Side-chain changes in an antibody against an archaeal DUF3227 protein

The target is a DUF3227 domain-containing protein from a Candidatus Bathyarchaeota archaeon: MLMNENWRSVKEEKMHRLNRLLLKAIHESLDFGEVIIRFIELNSSIRKDEIVYNPGAFAREMEKIFGVSSAIMLEAIVKRLYTNLGIKIENKKRSFQEYIIEAAKSIV

The starting antibody Fv, numbered sequentially along each chain, is: VH: EVQLVESGGGLVQPGGSLRLSCATSGYTFNNNAIHWMRQAPGKGLEWVAGILVRIDFPSHNQRFMDRFTISVDKSTSTAYMQMNSLRAEDTAVYYCARQSILYSSSSDYVTDVWGQGTLVTVSS VL: DIQMTQSPSSLSASVGDRVTITCRASQDIEFSINWYQQKPGKAPKLLIYYADNLQSGVPSRFSGSGSGTDYTLTISSLQPEDFATYYCQQKLHETLTFGQGTKVEIK

A model of the two together, with the target as the first chain:
Amino acid sequence: MLMNENWRSVKEEKMHRLNRLLLKAIHESLDFGEVIIRFIELNSSIRKDEIVYNPGAFAREMEKIFGVSSAIMLEAIVKRLYTNLGIKIENKKRSFQEYIIEAAKSIV
Amino acid sequence: EVQLVESGGGLVQPGGSLRLSCATSGYTFNNNAIHWMRQAPGKGLEWVAGILVRIDFPSHNQRFMDRFTISVDKSTSTAYMQMNSLRAEDTAVYYCARQSILYSSSSDYVTDVWGQGTLVTVSS
Amino acid sequence: DIQMTQSPSSLSASVGDRVTITCRASQDIEFSINWYQQKPGKAPKLLIYYADNLQSGVPSRFSGSGSGTDYTLTISSLQPEDFATYYCQQKLHETLTFGQGTKVEIK
Repeated sequence: MLMNENWRSVKEEKMHRLNRLLLKAIHESLDFGEVIIRFIELNSSIRKDEIVYNPGAFAREMEKIFGVSSAIMLEAIVKRLYTNLGIKIENKKRSFQEYIIEAAKSIV
Repeated sequence: EVQLVESGGGLVQPGGSLRLSCATSGYTFNNNAIHWMRQAPGKGLEWVAGILVRIDFPSHNQRFMDRFTISVDKSTSTAYMQMNSLRAEDTAVYYCARQSILYSSSSDYVTDVWGQGTLVTVSS
Repeated sequence: DIQMTQSPSSLSASVGDRVTITCRASQDIEFSINWYQQKPGKAPKLLIYYADNLQSGVPSRFSGSGSGTDYTLTISSLQPEDFATYYCQQKLHETLTFGQGTKVEIK
């Protein structure tokens, strides 16, 4: 029981850290990143401190704003996140959500 | 080739108005931000206003927002700044600048392009 | 409004010198700072974005560092083309503020 609660607390801390690193990667990849995130918060249920829990929804909101250009923006964010984590990008044909899920598995 | 050309500057009396234009070409206008900066003679840079074009989201320096307004015309790829109630201290070179939303990771992509500037002189 | 206090306002240096320019913000700006170079009669040029990221095409002798309210631009070995005025610019919350500039002169 106590080990499960500690394990859950550690898992939550790892996801919060991943989300901060994702926000950092967004700001390193996109000018006006804060405005874009705020616009998404105002027009969806997405919260900036919880993007890693529903990365697919974030990607869909980016596509609504930027259309086909969102793909290269999301790719740049993933590349920056992975570089900052020291993780290699293994395959070229994954969704943004899949990349974030894989990054979450790699966090110790 | 990315180009920004400012126009609309000139000599104006205190209390007067001017509209600055920033004609842009050589890039996808809607996927970028446009800013207006100014530089008084012998002085430093000052940000006046910016706009994230895709979502028509303006941001203004609070010092000027009652007098200066940024806007865009997507159909002509042109940004504007309406300047009202001009004062002598507004005398400056006004620059428009395009900033790509996506920062460049290679030398093939230019993220920060400024125009040559247009001079506004406010004097009686 | 977030104030950016840049120091020094000017400095004289020789080719090969290490140059350090600092900016202090009136509040935590969360790494939301850019550095620009401006030569006389020219529009500014972006050097460093988001505190420590080198803009593509900018020589590696330029670097940025800092956190919170205190940020630094460093030129590790000054070159003849680096004599210019340098500005920091904060970008937190869609409001942009430049420092007053640092003129780097040959001596």

All structures and binding effects described here are computed predictions, and none has been measured.

The starting design is the first template. Light Leu92→Met, in CDR-L3, leaves predicted binding unchanged. Both side chains only graze target Glu34, so exchanging one greasy group for another probably matters little. The template stays.

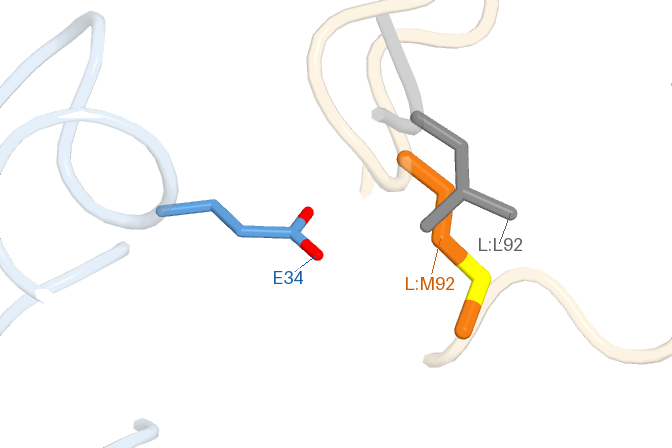
Light Leu92→Met beside target Glu34, with the old side chain gray, the new one orange and target residues blue. Only one of the repeated predictions is pictured each time, with dashes for its possible hydrogen bonds; a bond that most other predictions lack is treated as absent in the text.

Heavy Leu52→Lys, in CDR-H2, ranks far worse and is dropped. The leucine rests against target Phe32 and Val35, whereas the lysine variant cannot be placed reliably on the target. A likely reason is the cost of stripping water from a charged group in nonpolar surroundings.

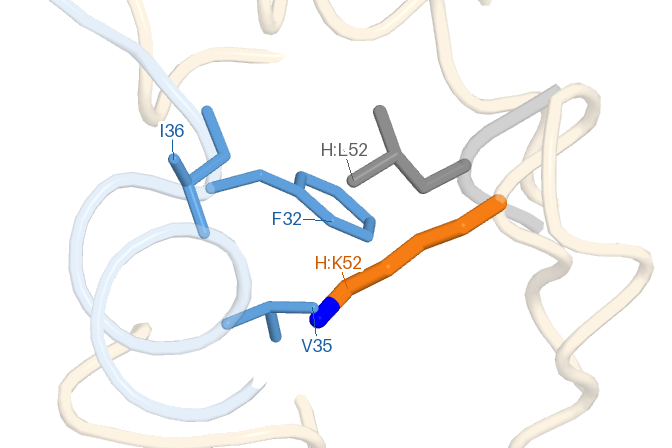
Heavy Leu52→Lys, laid onto the template's pose, with target Phe32, Val35 and Ile36.

With the framework change light Tyr49→His, the variant scores level with the template, which is kept. Packing against target Glu28 gives way to a hydrogen bond to that residue's backbone. Elsewhere, CDR-L3 loses contacts with target Glu34 and Val35, which may offset the new bond.

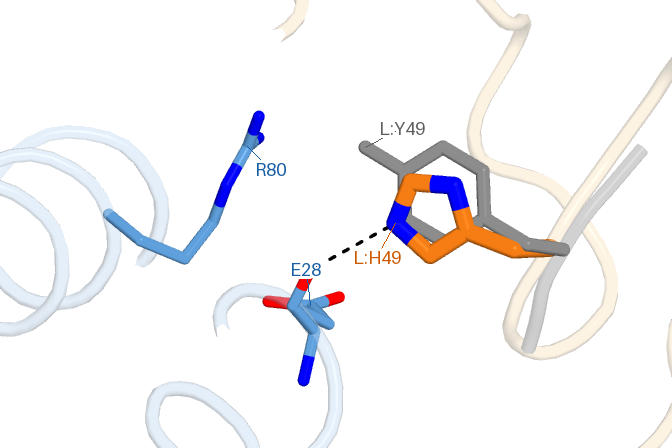
Light Tyr49→His with target Glu28 and Arg80.

Light Tyr50→Pro and light Leu92→Ile together rank about the same as the template and are not adopted. In CDR-L2, the tyrosine lies against target His27 and Glu28, but neither new residue keeps a lasting hold on the target. The aromatic packing therefore appears dispensable, at least in this pairing.

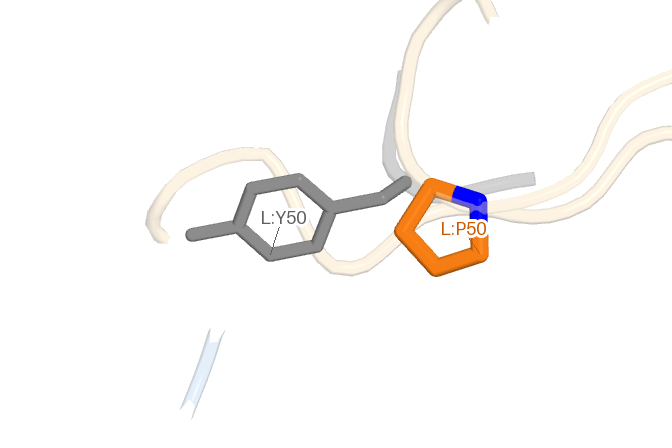
Light Tyr50→Pro, with the old binder laid onto the new pose and no target residue near enough to draw.

Heavy Leu52→Met makes no real difference to predicted binding, so leucine remains. Methionine keeps the contact with target Phe32 and trades Val35 for Ile36 and Phe66. It is long and flexible like lysine but uncharged, which suggests that this site cares more about nonpolar character than exact shape.

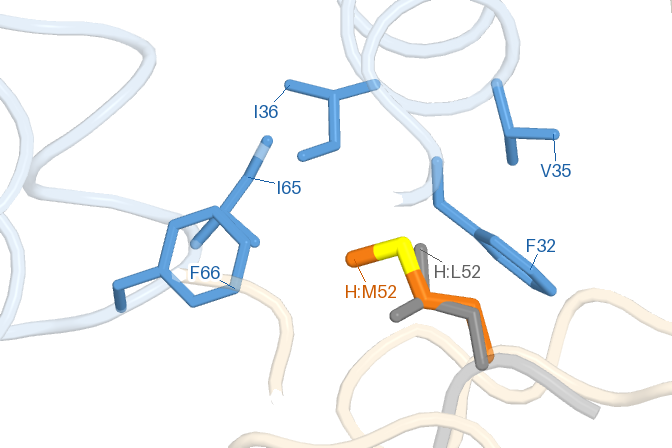
Heavy Leu52→Met among target Phe32, Val35, Ile36, Ile65 and Phe66.

The variant with heavy Arg54→His, also in CDR-H2, ties with the template and does not replace it. Like arginine, histidine hydrogen-bonds to the backbone of target Ile65 and packs against Ile65 and Phe66. A backbone partner needs no counter-charge, so a shorter polar side chain can apparently serve.

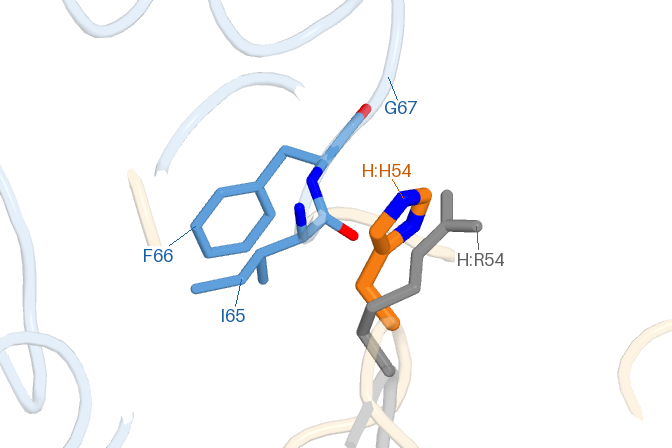
Heavy Arg54→His with target Ile65, Phe66 and Gly67.

Combining heavy Leu52→Arg with light Asn53→Arg scores far below the template, and both are discarded. The leucine sits on target Phe32 and Val35, while the asparagine only brushes target Glu28 and Arg80. The variant has no dependable pose. The two effects cannot be separated, though the earlier lysine result makes charge at heavy position 52 the stronger suspect.

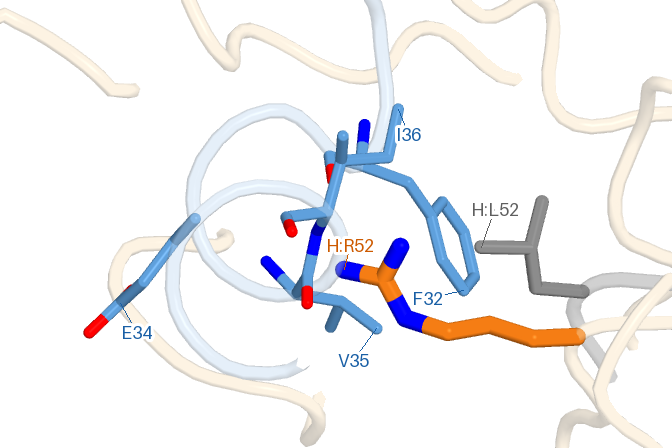
Heavy Leu52→Arg, laid onto the template's pose, with target Phe32, Glu34, Val35 and Ile36.

For heavy Gln99→Tyr, in CDR-H3, predicted binding is unchanged, as is the template. Both residues make only glancing contact with target Asp31. The ring seems to be accommodated without finding anything useful to do.

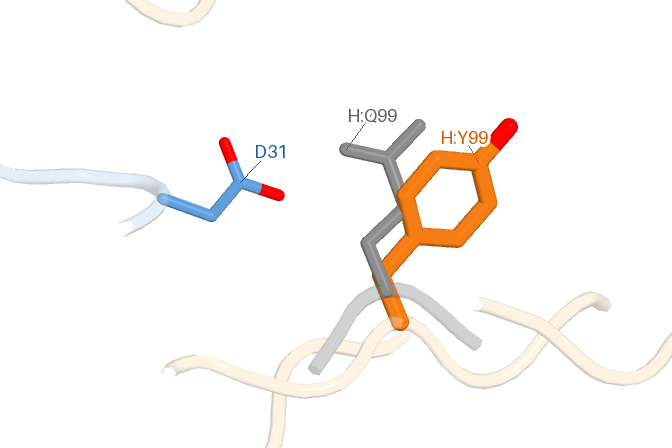
Heavy Gln99→Tyr beside target Asp31.

Light Tyr50→Glu is predicted to bind more weakly and is set aside. The tyrosine's packing on target His27 and Glu28 fades to a faint touch. Since the proline variant gave up that packing without penalty, the likelier problem is a negative charge near target Glu28, which already has light Asp52 close by.

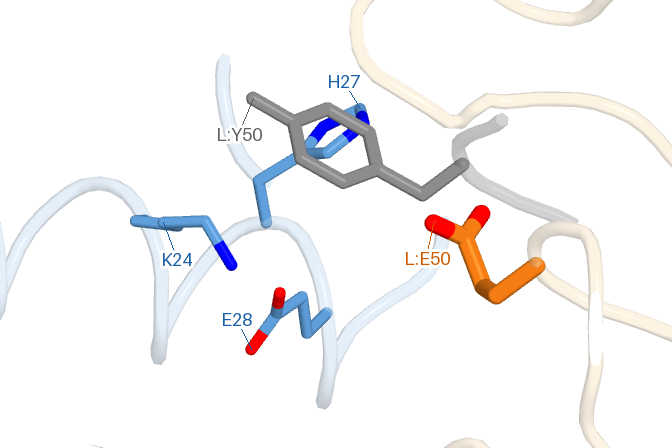
Light Tyr50→Glu with target Lys24, His27 and Glu28.

Heavy Leu102→Ala, in CDR-H3, ranks worse, so the template holds. Leucine packs against target Ile72, a contact that alanine's methyl group may be too short to make. The variant's placement is uncertain, however, so this explanation is tentative.

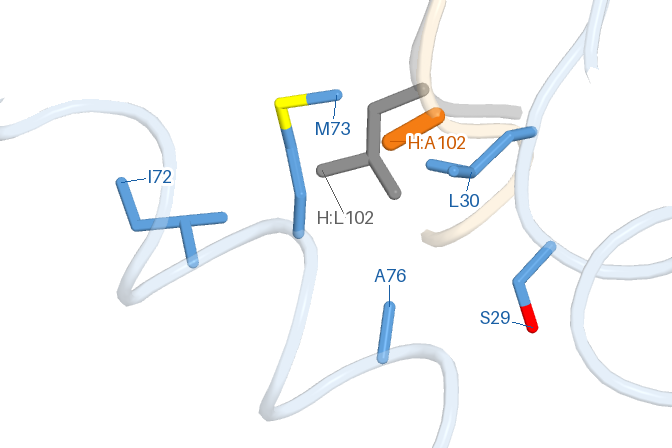
Heavy Leu102→Ala with target Ser29, Leu30, Ile72, Met73 and Ala76.

Predicted binding is reduced by light Lys91→His, in CDR-L3, and lysine is retained. It forms a salt bridge with target Asp31, whereas the shorter, mostly neutral histidine merely skims target Glu34. Heavy Arg54 and light His93 also lose their hydrogen bonds to the target. Losing the charged partner for the aspartate is the simplest explanation.

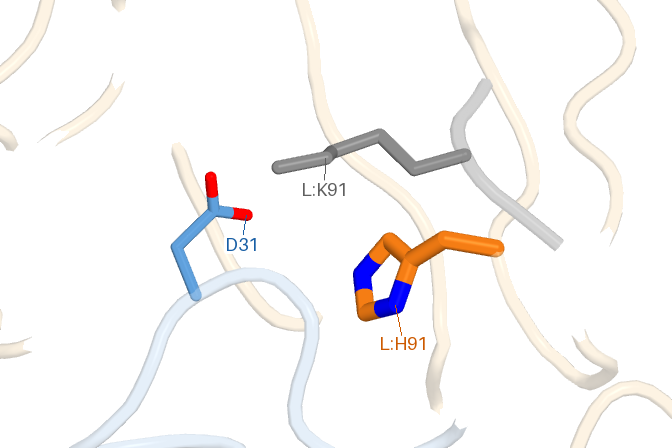
Light Lys91→His with target Asp31.

Heavy Leu102→Glu scores about even with the template and is not carried forward. The contact with target Ile72 disappears, and glutamate finds no stable partner. The pose shifts, adding contacts with target Ser29, Phe39 and Met73 while breaking heavy Ile101's backbone hydrogen bond to target Asp31. Leucine's packing is thus not essential, and the contacts do not settle why alanine fares worse.

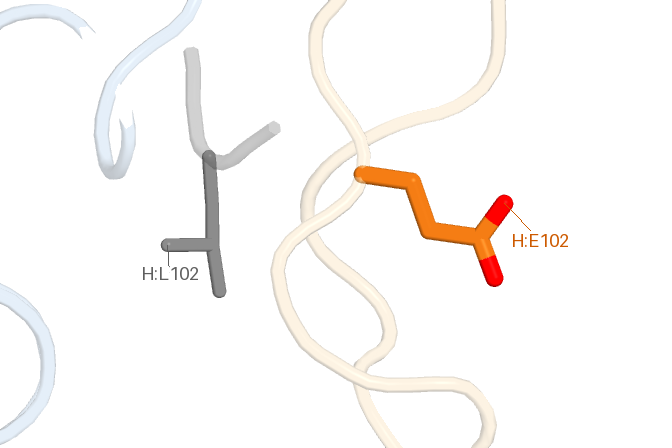
Heavy Leu102→Glu, with the old binder laid onto the new pose and no target residue within drawing range.

Heavy Arg54→Asn with heavy Phe57→Tyr, both in CDR-H2, ranks alongside the template, which stays. Asparagine preserves the backbone hydrogen bond to target Ile65 and the packing on Ile65 and Phe66. Tyrosine keeps target Val35 and adds Phe39. Lost contacts with target Ile72 and Glu34 elsewhere may cancel that gain.

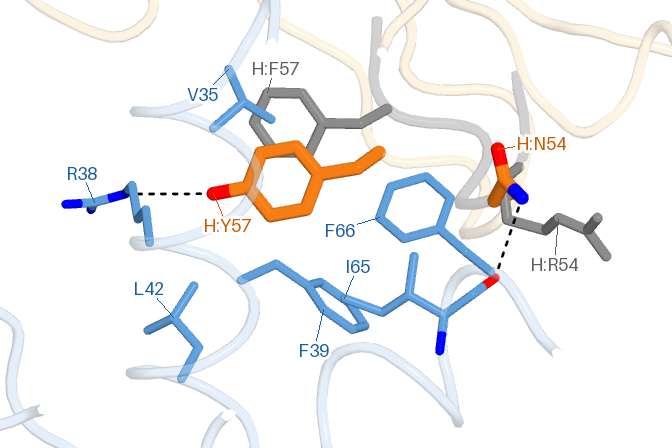
Heavy Arg54→Asn and Phe57→Tyr with target Val35, Arg38, Phe39, Leu42, Ile65 and Phe66.

Heavy Ala33→Tyr, in CDR-H1, and heavy Tyr103→Glu, in CDR-H3, together score above the template, and this variant takes its place. Alanine touches only target Phe32, while tyrosine also reaches Val35. The pose shifts, bringing heavy Phe57 against target Phe39 and Leu42, and heavy Ile55 against target Ile65.

Position 103, meanwhile, gives up a great deal. The tyrosine lies along target Glu28 to Asp31, with a backbone hydrogen bond to Ser29 and another bond to Asp31, but glutamate hardly reaches Ser29. Broader nonpolar packing may outweigh that loss, although neither change is tested alone.

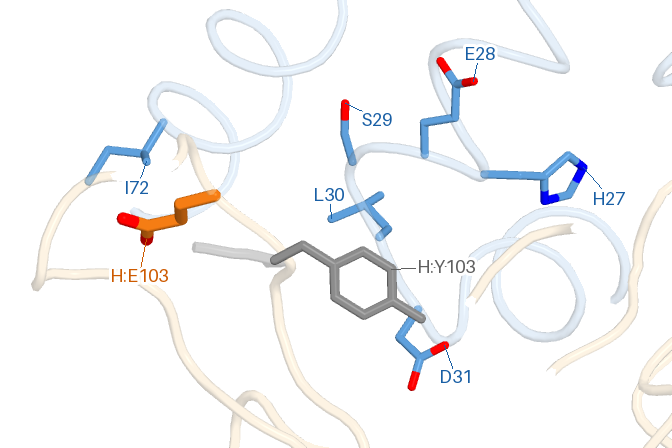
Heavy Tyr103→Glu with target His27, Glu28, Ser29, Leu30, Asp31 and Ile72.

On this template, heavy Glu103→Arg is predicted to bind more tightly and is carried forward. Where glutamate is nearly idle, arginine forms a salt bridge with target Asp31, hydrogen-bonds to the backbone of target His27 and packs along target Ser29 to Asp31. The backbone bond to Ser29 returns, as does the one between heavy Ile101 and target Asp31. A long, positive hydrogen-bond donor plausibly suits this acidic stretch better than another carboxylate.

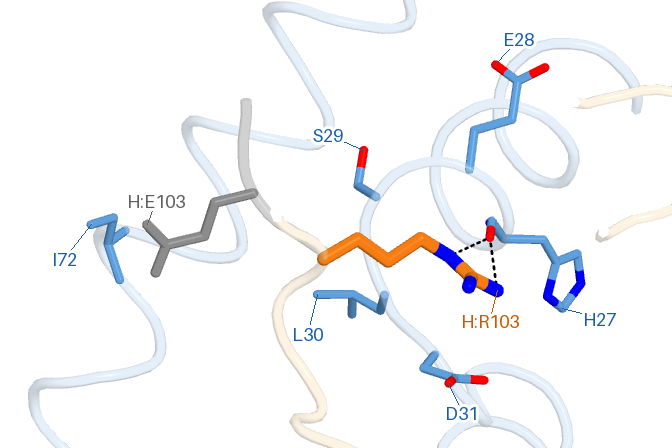
Heavy Glu103→Arg with target His27, Glu28, Ser29, Leu30, Asp31 and Ile72.

Heavy Tyr33→Leu with light Glu30→Gln, in CDR-L1, leaves the ranking essentially unchanged, and the template is kept. Leucine holds on to target Phe32 but exchanges Val35 for Asp31. Glutamine loses the glutamate's salt bridge to target Lys48 and only grazes target His27. In the shifted pose, heavy Phe57 leaves target Phe39 and Leu42, while CDR-H3 picks up target Ile72 and Met73, perhaps in compensation.

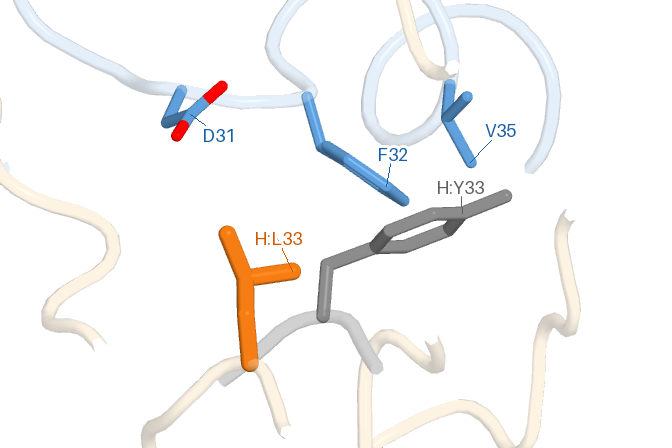
Heavy Tyr33→Leu with target Asp31, Phe32 and Val35.

Predicted binding is improved by heavy Gln99→Ser, which joins the template. Glutamine here packs on target Phe32. Serine keeps that contact and also packs against and hydrogen-bonds to target Asp31, while heavy Arg103 gains a bond to the backbone of target Glu28. A short hydroxyl side chain seems well placed for the aspartate, which tyrosine barely reached in the starting template. The gain comes despite heavy Asp112 now lying near that same negative charge.

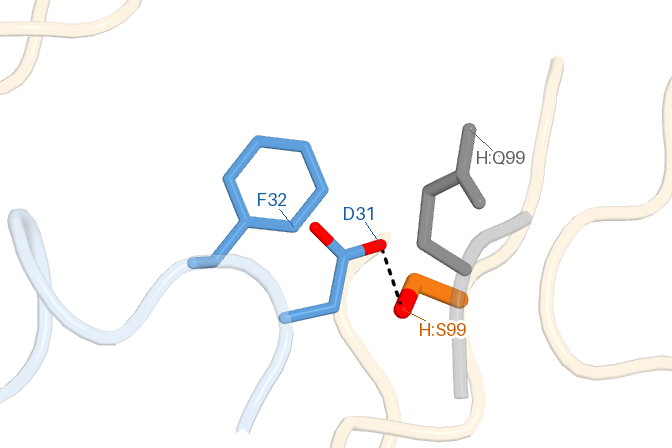
Heavy Gln99→Ser with target Asp31 and Phe32.

This last variant is the best overall, ranking far better than the start and having a confidently predicted interface. It carries heavy Ala33→Tyr, Gln99→Ser and Tyr103→Arg, the last by way of glutamate, with the light chain unaltered.

Its sequence is: VH: EVQLVESGGGLVQPGGSLRLSCATSGYTFNNNYIHWMRQAPGKGLEWVAGILVRIDFPSHNQRFMDRFTISVDKSTSTAYMQMNSLRAEDTAVYYCARSSILRSSSSDYVTDVWGQGTLVTVSS VL: DIQMTQSPSSLSASVGDRVTITCRASQDIEFSINWYQQKPGKAPKLLIYYADNLQSGVPSRFSGSGSGTDYTLTISSLQPEDFATYYCQQKLHETLTFGQGTKVEIK

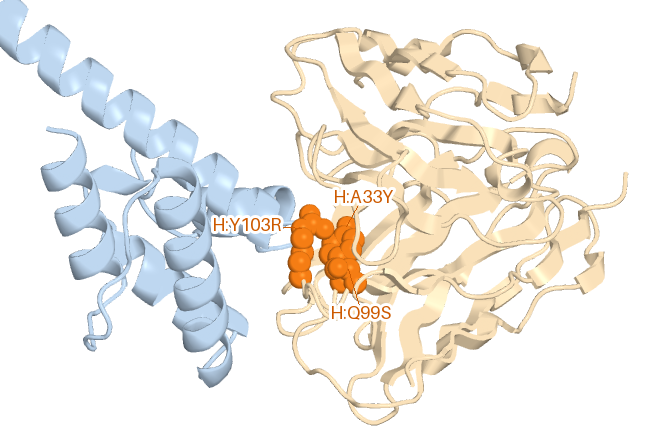
The final complex, with the target pale blue, the binder pale orange and side chains that differ from the start as orange spheres.

The predictions favor a binder that meets both the charge of target Asp31 and the ring of neighboring Phe32. For the aspartate, they favor long positive side chains at light 91 and heavy 103, a small hydrogen-bond donor at heavy 99, and a backbone bond from heavy Ile101. Heavy Tyr33, heavy His35 and light Leu96 pack around the phenylalanine.

The target's nonpolar surface, including Val35, Phe39, Leu42, Ile65, Phe66, Ile72 and Met73, is matched in the model by aliphatic or aromatic residues at heavy 33, 52, 55, 57, 101 and 102. Heavy 54 keeps its backbone bond to target Ile65 as arginine, histidine or asparagine, and light 49 and 92 tolerate the substitutions tried. Above all, the predictions argue against positive charge at heavy 52. They also disfavor acidic residues at light 50 or heavy 103, replacing light Lys91 with histidine, and trimming heavy Leu102 to alanine.